Designing a minibinder against a Nitrososphaeria DUF1795 protein

The starting design is an 88-residue, three-helix minibinder set against a DUF1795 domain-containing protein from Nitrososphaeria. All structures and binding effects described here are computed predictions, not laboratory measurements.

Target sequence: MNASYLSYRKIMDDILFKRFYSKNMGISFFYDASLLPDDDSSSNDTNYSLNLRNKDLQFNLIKLSTEANVGLRIFGLEKGLKSSLGEIEILIEEVRTQNYEINGNKTAYTTSIYPSESGNIKIKRFLVSHDGQGYLLAFQNKVEQFESEESRGTFDTILDTFKFLK

Starting design: MSRSRRDELYIGAFLDAASALGALYGGDIPDDDFERLIRLQQRDFDREFDELERRGRVTYRGANRARNRVLDRSERRAERFARRRRRR

Modelled complex:
Amino acid sequence: MNASYLSYRKIMDDILFKRFYSKNMGISFFYDASLLPDDDSSSNDTNYSLNLRNKDLQFNLIKLSTEANVGLRIFGLEKGLKSSLGEIEILIEEVRTQNYEINGNKTAYTTSIYPSESGNIKIKRFLVSHDGQGYLLAFQNKVEQFESEESRGTFDTILDTFKFLK
Amino acid sequence: MSRSRRDELYIGAFLDAASALGALYGGDIPDDDFERLIRLQQRDFDREFDELERRGRVTYRGANRARNRVLDRSERRAERFARRRRRR
């Protein structure tokens, strides 16, 4: 195995990914370098939330104030939201509340679709429970691009590297 | 009707807040009370986004901060609903 090839791959990995690290939120993860915060220099150490986006793809993170209940009510809420938003149609595509984890942490998720100016938007929301604390991770892209290799790679990078600091 | 940047930011922020509220209180509040809580949250979002628009701050940062403010208010309401049920 060529040492120059191994060095090249490490340099390319460093260019392609950034690290989010927050002692205040108690988490860290790596993310695609094309994603930029919606706030300039202060977003890397927020107390409660982080928003990352590029041209089409968006990732939102919220640290919840108390322990997350990853039970059935989140899904009833999605249906109630459809009726509350008037003519806006929100389709709940998938619901998973058990037998799923992110790096050993109990997790539930939902996938929903809603219309926008340039087409339909798909959002997948993960509710992660760790040590009495809850975290909402939301991944969003246009429906036609949500399952693309680019979107999957971007989402998987965050999910696969999502770690709690303690 | 064409969906504006305001509408797209509103829907995303609203659903994030509602999902978080469900995760926190989904088993603790009767369905009718929870539906009322979500309608109050919608009213708060309407007010927040009217204010964002007035200040020229309909941006991702503005929407995210509004979401956090509305969620904090919704959590306080949800806690009051939960306590009221136990006191009766």

In binder helix 1, Ile11, Phe14 and Leu15 lie against a largely hydrophobic patch that includes target Leu81, Ile88, Ile90 and Tyr114. Binder Asp16 forms a salt bridge with target Arg125, and binder Ala23 meets target Leu127. Helix 2 leans on the target helix bearing Arg73 and Leu77, while helix 3 crosses a more polar surface around target Asp38, Asp39, Ser49 and Arg53. Each candidate is made from the best design so far, the incumbent, and compared with it.

Candidate 1. S4D/F14L/G26A/N64D is predicted to weaken binding. In the incumbent, binder Phe14 contacts target Leu81, and binder Asn64 hydrogen-bonds to target Asp38. An aspartate at 64 could repel Asp38, but the candidate cannot be placed reliably, and no single mutation can be blamed.

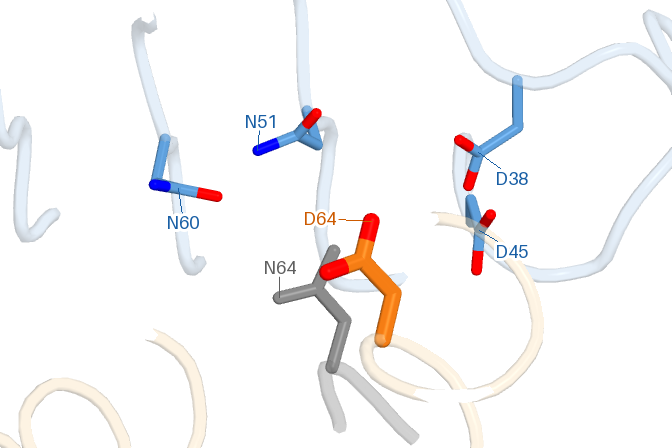
N64D near target Asp38, Asn51 and Asn60, with the old side chain gray, the new one orange and target residues blue. Dashes in these pictures mark polar contacts in a single prediction; the discussion ignores those that don't recur across predictions.

Candidate 2. E8D is predicted to be neutral and is not kept. Binder Glu8 only grazes target Tyr114, Ser116 and Ser118. The shorter aspartate rests against Ser116 and hydrogen-bonds to the backbone of target Glu117, whose nearby negative charge may cancel the gain.

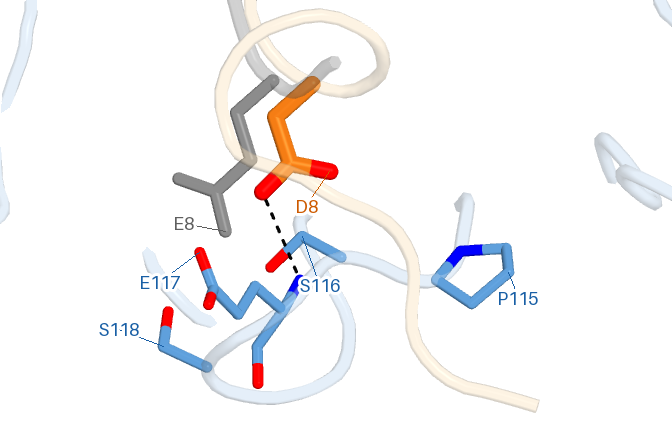
E8D beside target Ser116, Glu117 and Ser118.

Candidate 3. With A20S, computed binding goes down. Binder Ala20 lightly touches target Leu64 and Leu136, and serine adds only a glancing contact with target Ile62. A hydroxyl among these hydrocarbon side chains probably gives up water without finding a replacement partner.

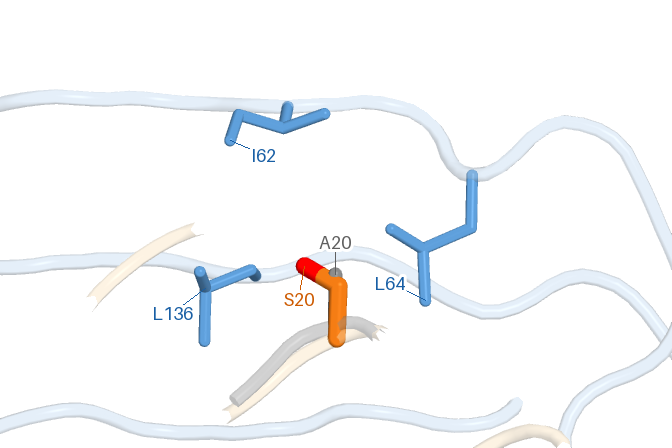
A20S among target Ile62, Leu64 and Leu136.

Candidate 4. P30D is computed to be unfavorable. Binder Pro30, in the loop before helix 2, brushes target Arg73. Despite its complementary charge, the aspartate finds no lasting contact, and the binder shifts. Proline's rigidity may help hold this loop in shape.

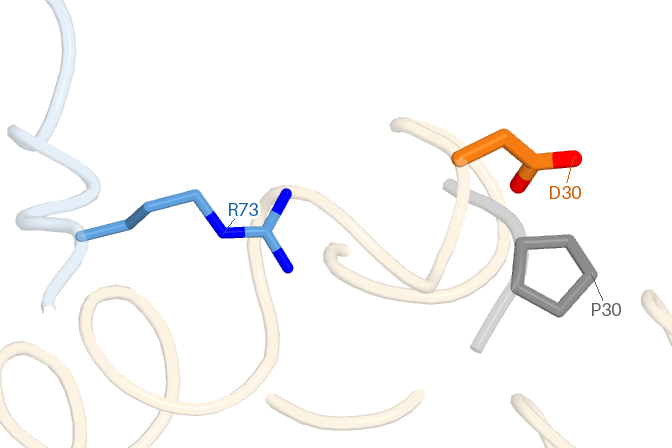
P30D near target Arg73.

Candidate 5. L24E is predicted to strengthen binding, and this candidate becomes the incumbent. Binder Leu24, late in helix 1, lies against target Leu64 and Thr66. Glutamate preserves both contacts and adds hydrogen bonds to the backbone and side chain of target Ser65, which loses its bond to binder Glu75. This target loop seems to suit a hydrocarbon stem with a polar tip.

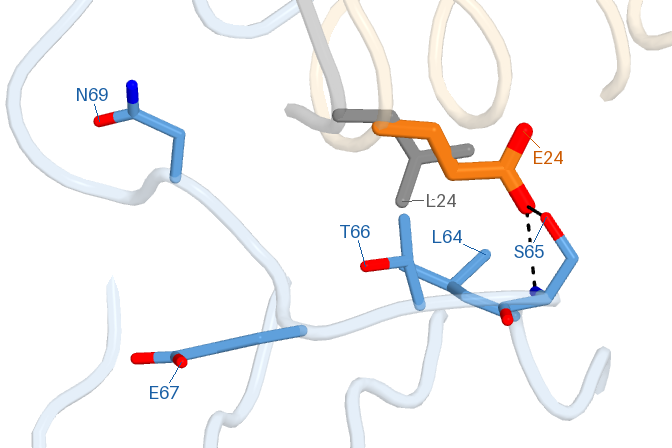
L24E alongside target Leu64, Ser65 and Thr66.

Candidate 6. Predicted affinity falls sharply with E8A/Y10I/G22K/R65L. Binder Glu8 had rested on target Ser116, while the other three residues made only marginal contacts. A lysine replacing binder Gly22 would bring bulk and like charge near target Arg73, but with no dependable model of the complex the cause stays open.

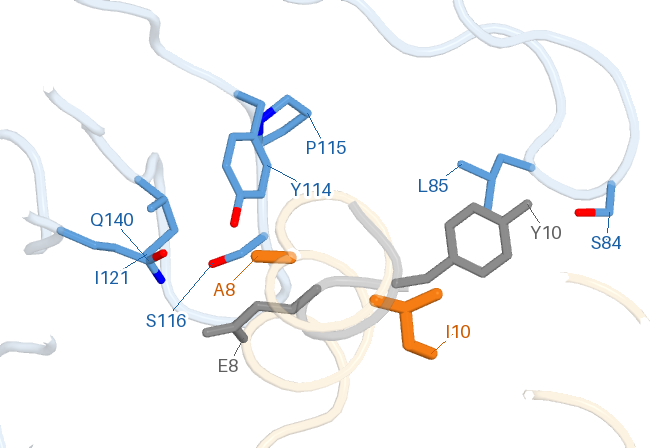
E8A and Y10I, laid onto the incumbent's pose, near target Leu85, Tyr114 and Ser116.

Candidate 7. F14V/D16T/Y25F/D31P is predicted to be strongly deleterious. Binder Asp16 and Asp31 lose their salt bridges to target Arg125 and Arg73, respectively, although binder Thr16 still hydrogen-bonds to target Asn60. The binder moves, and its Ile11 leaves target Ile88 and Tyr114. Lost charge pairing and lost packing could both contribute.

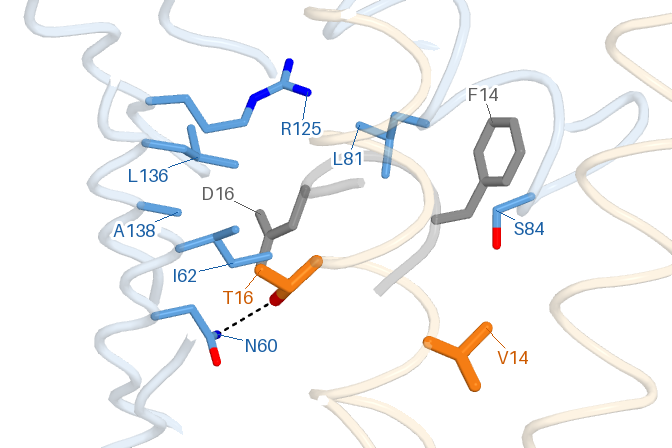
D16T and F14V with target Asn60, Leu81, Ser84 and Arg125.

Candidate 8. Computed binding goes down steeply with S4A/I11V/E35V/N68M. At binder position 11, the smaller valine keeps target Tyr114 but no longer reaches target Ile88. On helix 3, methionine gives up the hydrogen bond from Asn68 to target Ser49. Either loss may matter, though neither is tested alone.

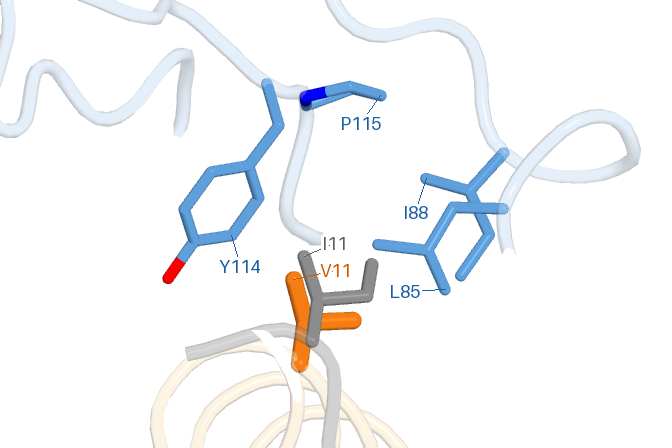
I11V beside target Leu85, Ile88 and Tyr114.

Candidate 9. F14E is predicted to weaken binding. Binder residue 14 trades its contact with target Leu81 for a hydrogen bond to target Ser84, and binder Leu15 loses target Ile90. The new bond apparently does not repay the cost of putting a charge beside the hydrophobic patch.

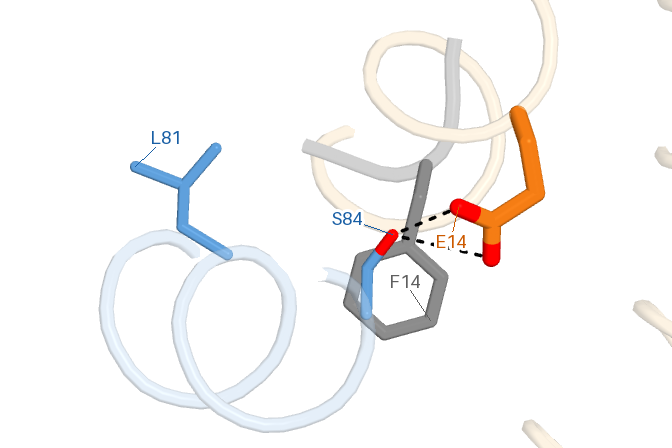
F14E next to target Leu81 and Ser84.

Candidate 10. R67W is computed to be highly unfavorable. In the incumbent, Arg67 on helix 3 hydrogen-bonds to target Asn51 and lies along target Ile62. Tryptophan instead presses against target Ser49 and Asn51 without that bond, and the binder repositions. The rigid ring seems a poor substitute for a flexible chain with a polar end.

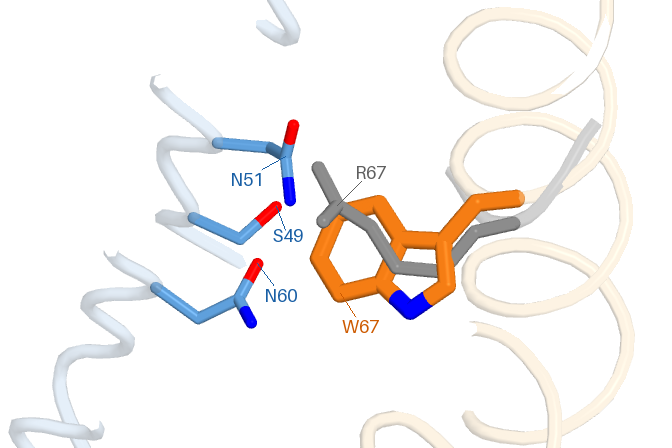
R67W near target Ser49, Asn51 and Asn60, with the old binder laid onto the new pose.

Candidate 11. With R5L, predicted affinity falls. Neither side chain at this early helix 1 position engages the target consistently. Elsewhere, some contacts appear while binder Arg67 loses its bond to target Asn51, so the contacts offer no clear explanation.

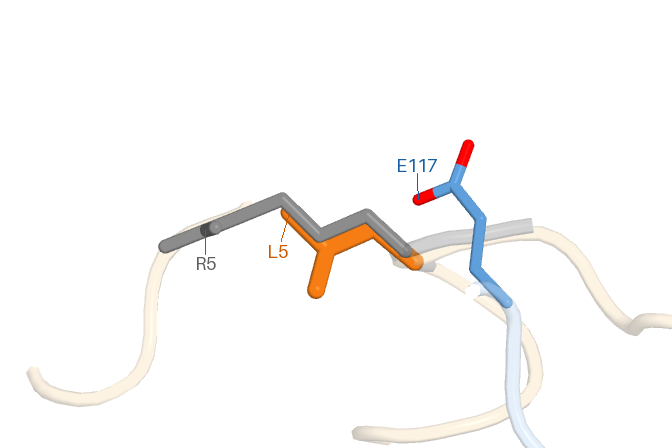
R5L with target Glu117.

Candidate 12. E8D, now on the design carrying Glu24, is predicted to be beneficial and joins the incumbent. Binder Asp8 retains the contact with target Ser116 and hydrogen-bonds through its own backbone to target Tyr114, while binder Glu75 regains its bond to target Ser65. The same mutation was neutral in candidate 2, where it sat close to the charge of target Glu117, so its value appears to depend on context.

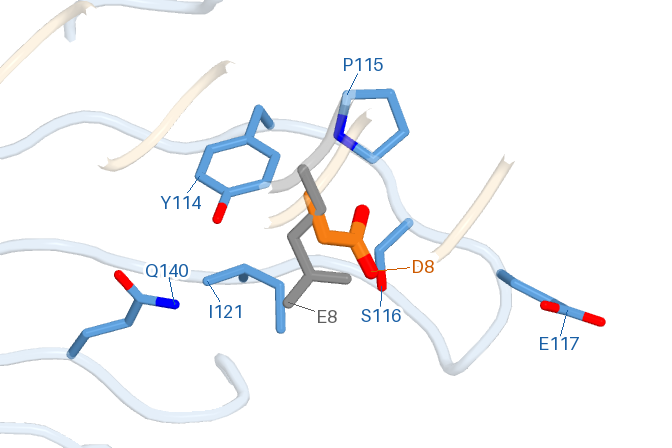
E8D with target Tyr114, Ser116 and Glu117.

Candidate 13. L15R/A23S/R61W/E75K is predicted to weaken binding greatly. Binder Leu15 had contacted target Ile90 and Arg125. Arginine finds hydrogen bonds to target Tyr114 and Gln140, but carries a charge into the hydrophobic patch. On helix 3, the Arg61 salt bridge to target Asp39 and the Glu75 bond to target Ser65 disappear. The binder also shifts, so the damage may have several sources.

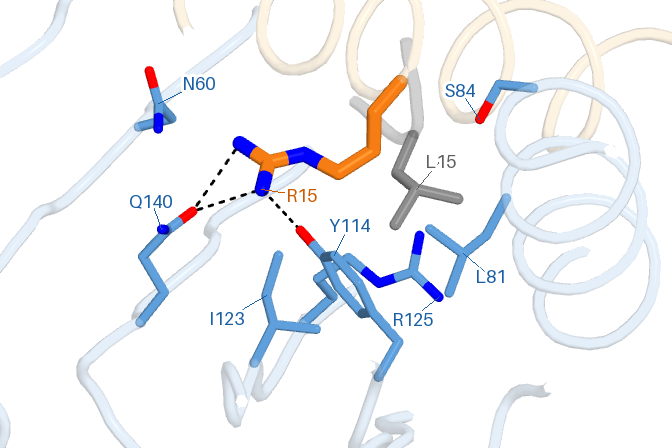
L15R among target Leu81, Tyr114, Arg125 and Gln140.

Candidate 14. Predicted affinity falls a long way with S4A/A18D/D31F/R61W. Binder Asp31, by now paired with target Lys79, loses that salt bridge, and binder Trp61 hydrogen-bonds to target Asp38 but cannot match the charge of Asp39. Binder Asp18 lands near the nonpolar target Leu77 and Leu81, and the docking changes. Poorer charge matching is a plausible shared cause.

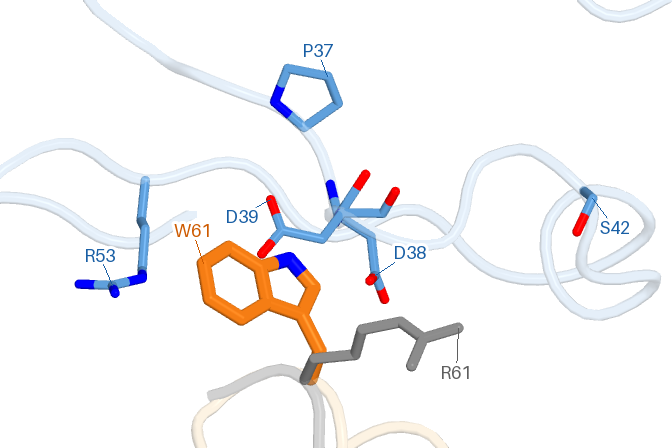
R61W beside target Asp38, Asp39 and Arg53.

Candidate 15. A23I alone is predicted to be severely deleterious. Binder Ala23 sits against target Leu127, and with isoleucine there the binder has no reliable placement. The site probably has room for a methyl group but not for a larger, branched side chain, even a hydrophobic one.

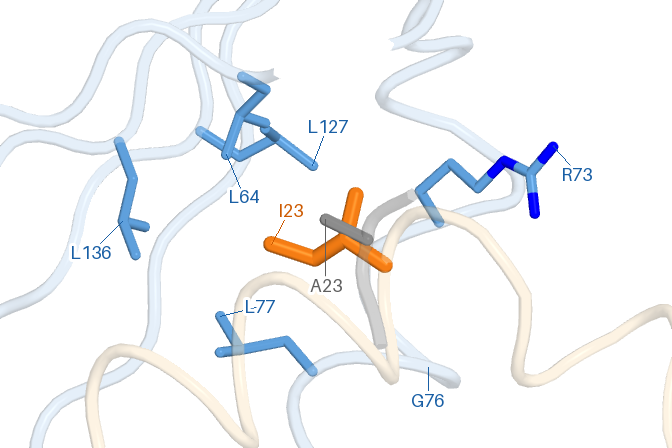
A23I amid target Leu64, Arg73, Leu77 and Leu127.

Candidate 16. Y60R makes computed binding go down. Binder Tyr60, on helix 3, rests against target Arg53 and Gln58. Arginine adds a hydrogen bond to Gln58 but puts a positive charge beside Arg53. That repulsion, together with polar contacts lost elsewhere, likely outweighs the new bond.

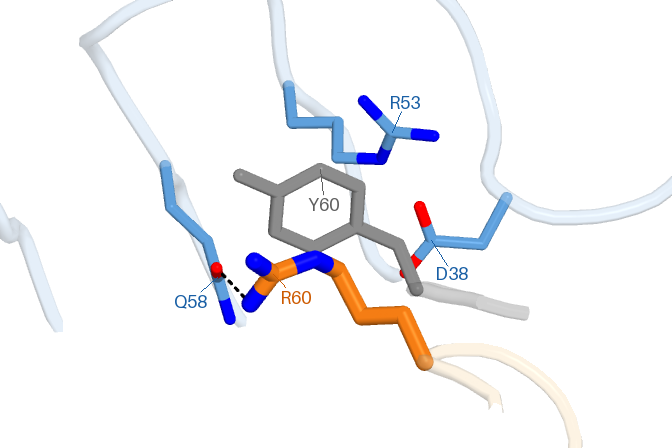
Y60R near target Asp38, Arg53 and Gln58.

Candidate 17. D72R leaves predicted affinity about the same, so the incumbent stands. Binder Asp72, on helix 3, has no persistent partner, whereas arginine reaches target Tyr48. The gain may be offset as binder Asp31 and Glu75 lose their bonds to target Lys79 and Ser65.

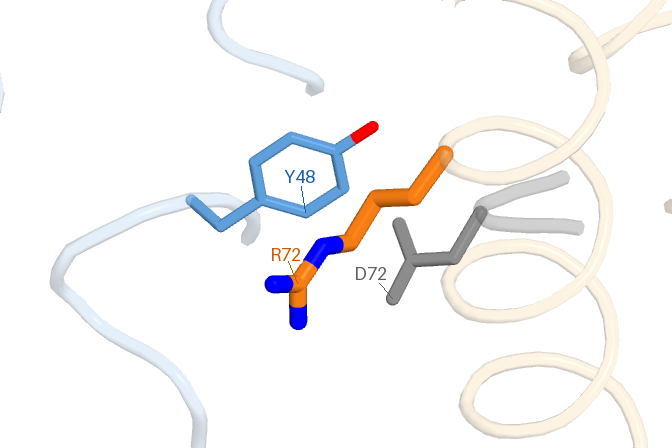
D72R beside target Tyr48.

Candidate 18. Predicted affinity rises with F14V/G27I/D72R/F81A, and all four mutations are kept. At the end of helix 1, Ile27 lies against target Leu72 and Arg73, where glycine hardly reached the surface. Binder Val14 contacts target Ser84 and Leu85, whereas Phe14 in the incumbent met target Ser84, Glu87 and Ile88. Binder Arg72 again meets target Tyr48, and binder position 81 stays out of the interface. The added packing at 27 is an appealing explanation, since D72R alone was neutral, but no candidate isolates it.

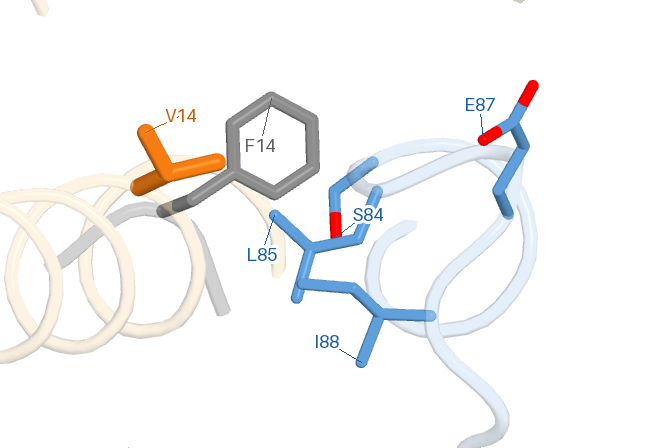
F14V with target Ser84, Leu85, Glu87 and Ile88.

The best design is candidate 18, which carries E8D/F14V/L24E/G27I/D72R/F81A and is predicted to bind far better than the starting design.

Final design: MSRSRRDDLYIGAVLDAASALGAEYGIDIPDDDFERLIRLQQRDFDREFDELERRGRVTYRGANRARNRVLRRSERRAERAARRRRRR

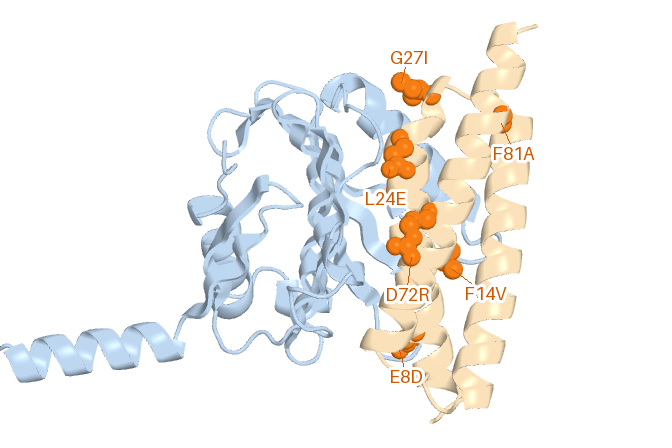
The whole final complex, with the target pale blue, the binder pale orange and side chains that differ from the start as orange spheres.

The predictions favor a binder whose helix 1 offers hydrophobic side chains, Ile11, Val14 and Leu15, to target Leu81, Leu85, Ile88, Ile90 and Tyr114. Further along that helix, they favor small, nonpolar alanines at 20 and 23, and a glutamate at 24 that both packs and hydrogen-bonds around target Ser65. With Glu24 present, aspartate is preferred at binder position 8. Binder Val14 and Ile27 have support only as part of a combination.

Around this core, the favored design matches the target's polar groups. Binder Asp31 pairs with target Lys79 and binder Arg61 with target Asp39, while binder Asn64 and Asn68 hydrogen-bond to target Asp38 and Ser49. Single mutations argue for keeping binder Pro30, Tyr60 and Arg67, and also Arg5, for reasons the contacts do not reveal. On the binder, the predictions disfavor a negative charge at 14, a hydroxyl at 20, a bulky branched residue at 23, a large ring at 67, and a positive charge at 60, where it faces target Arg53.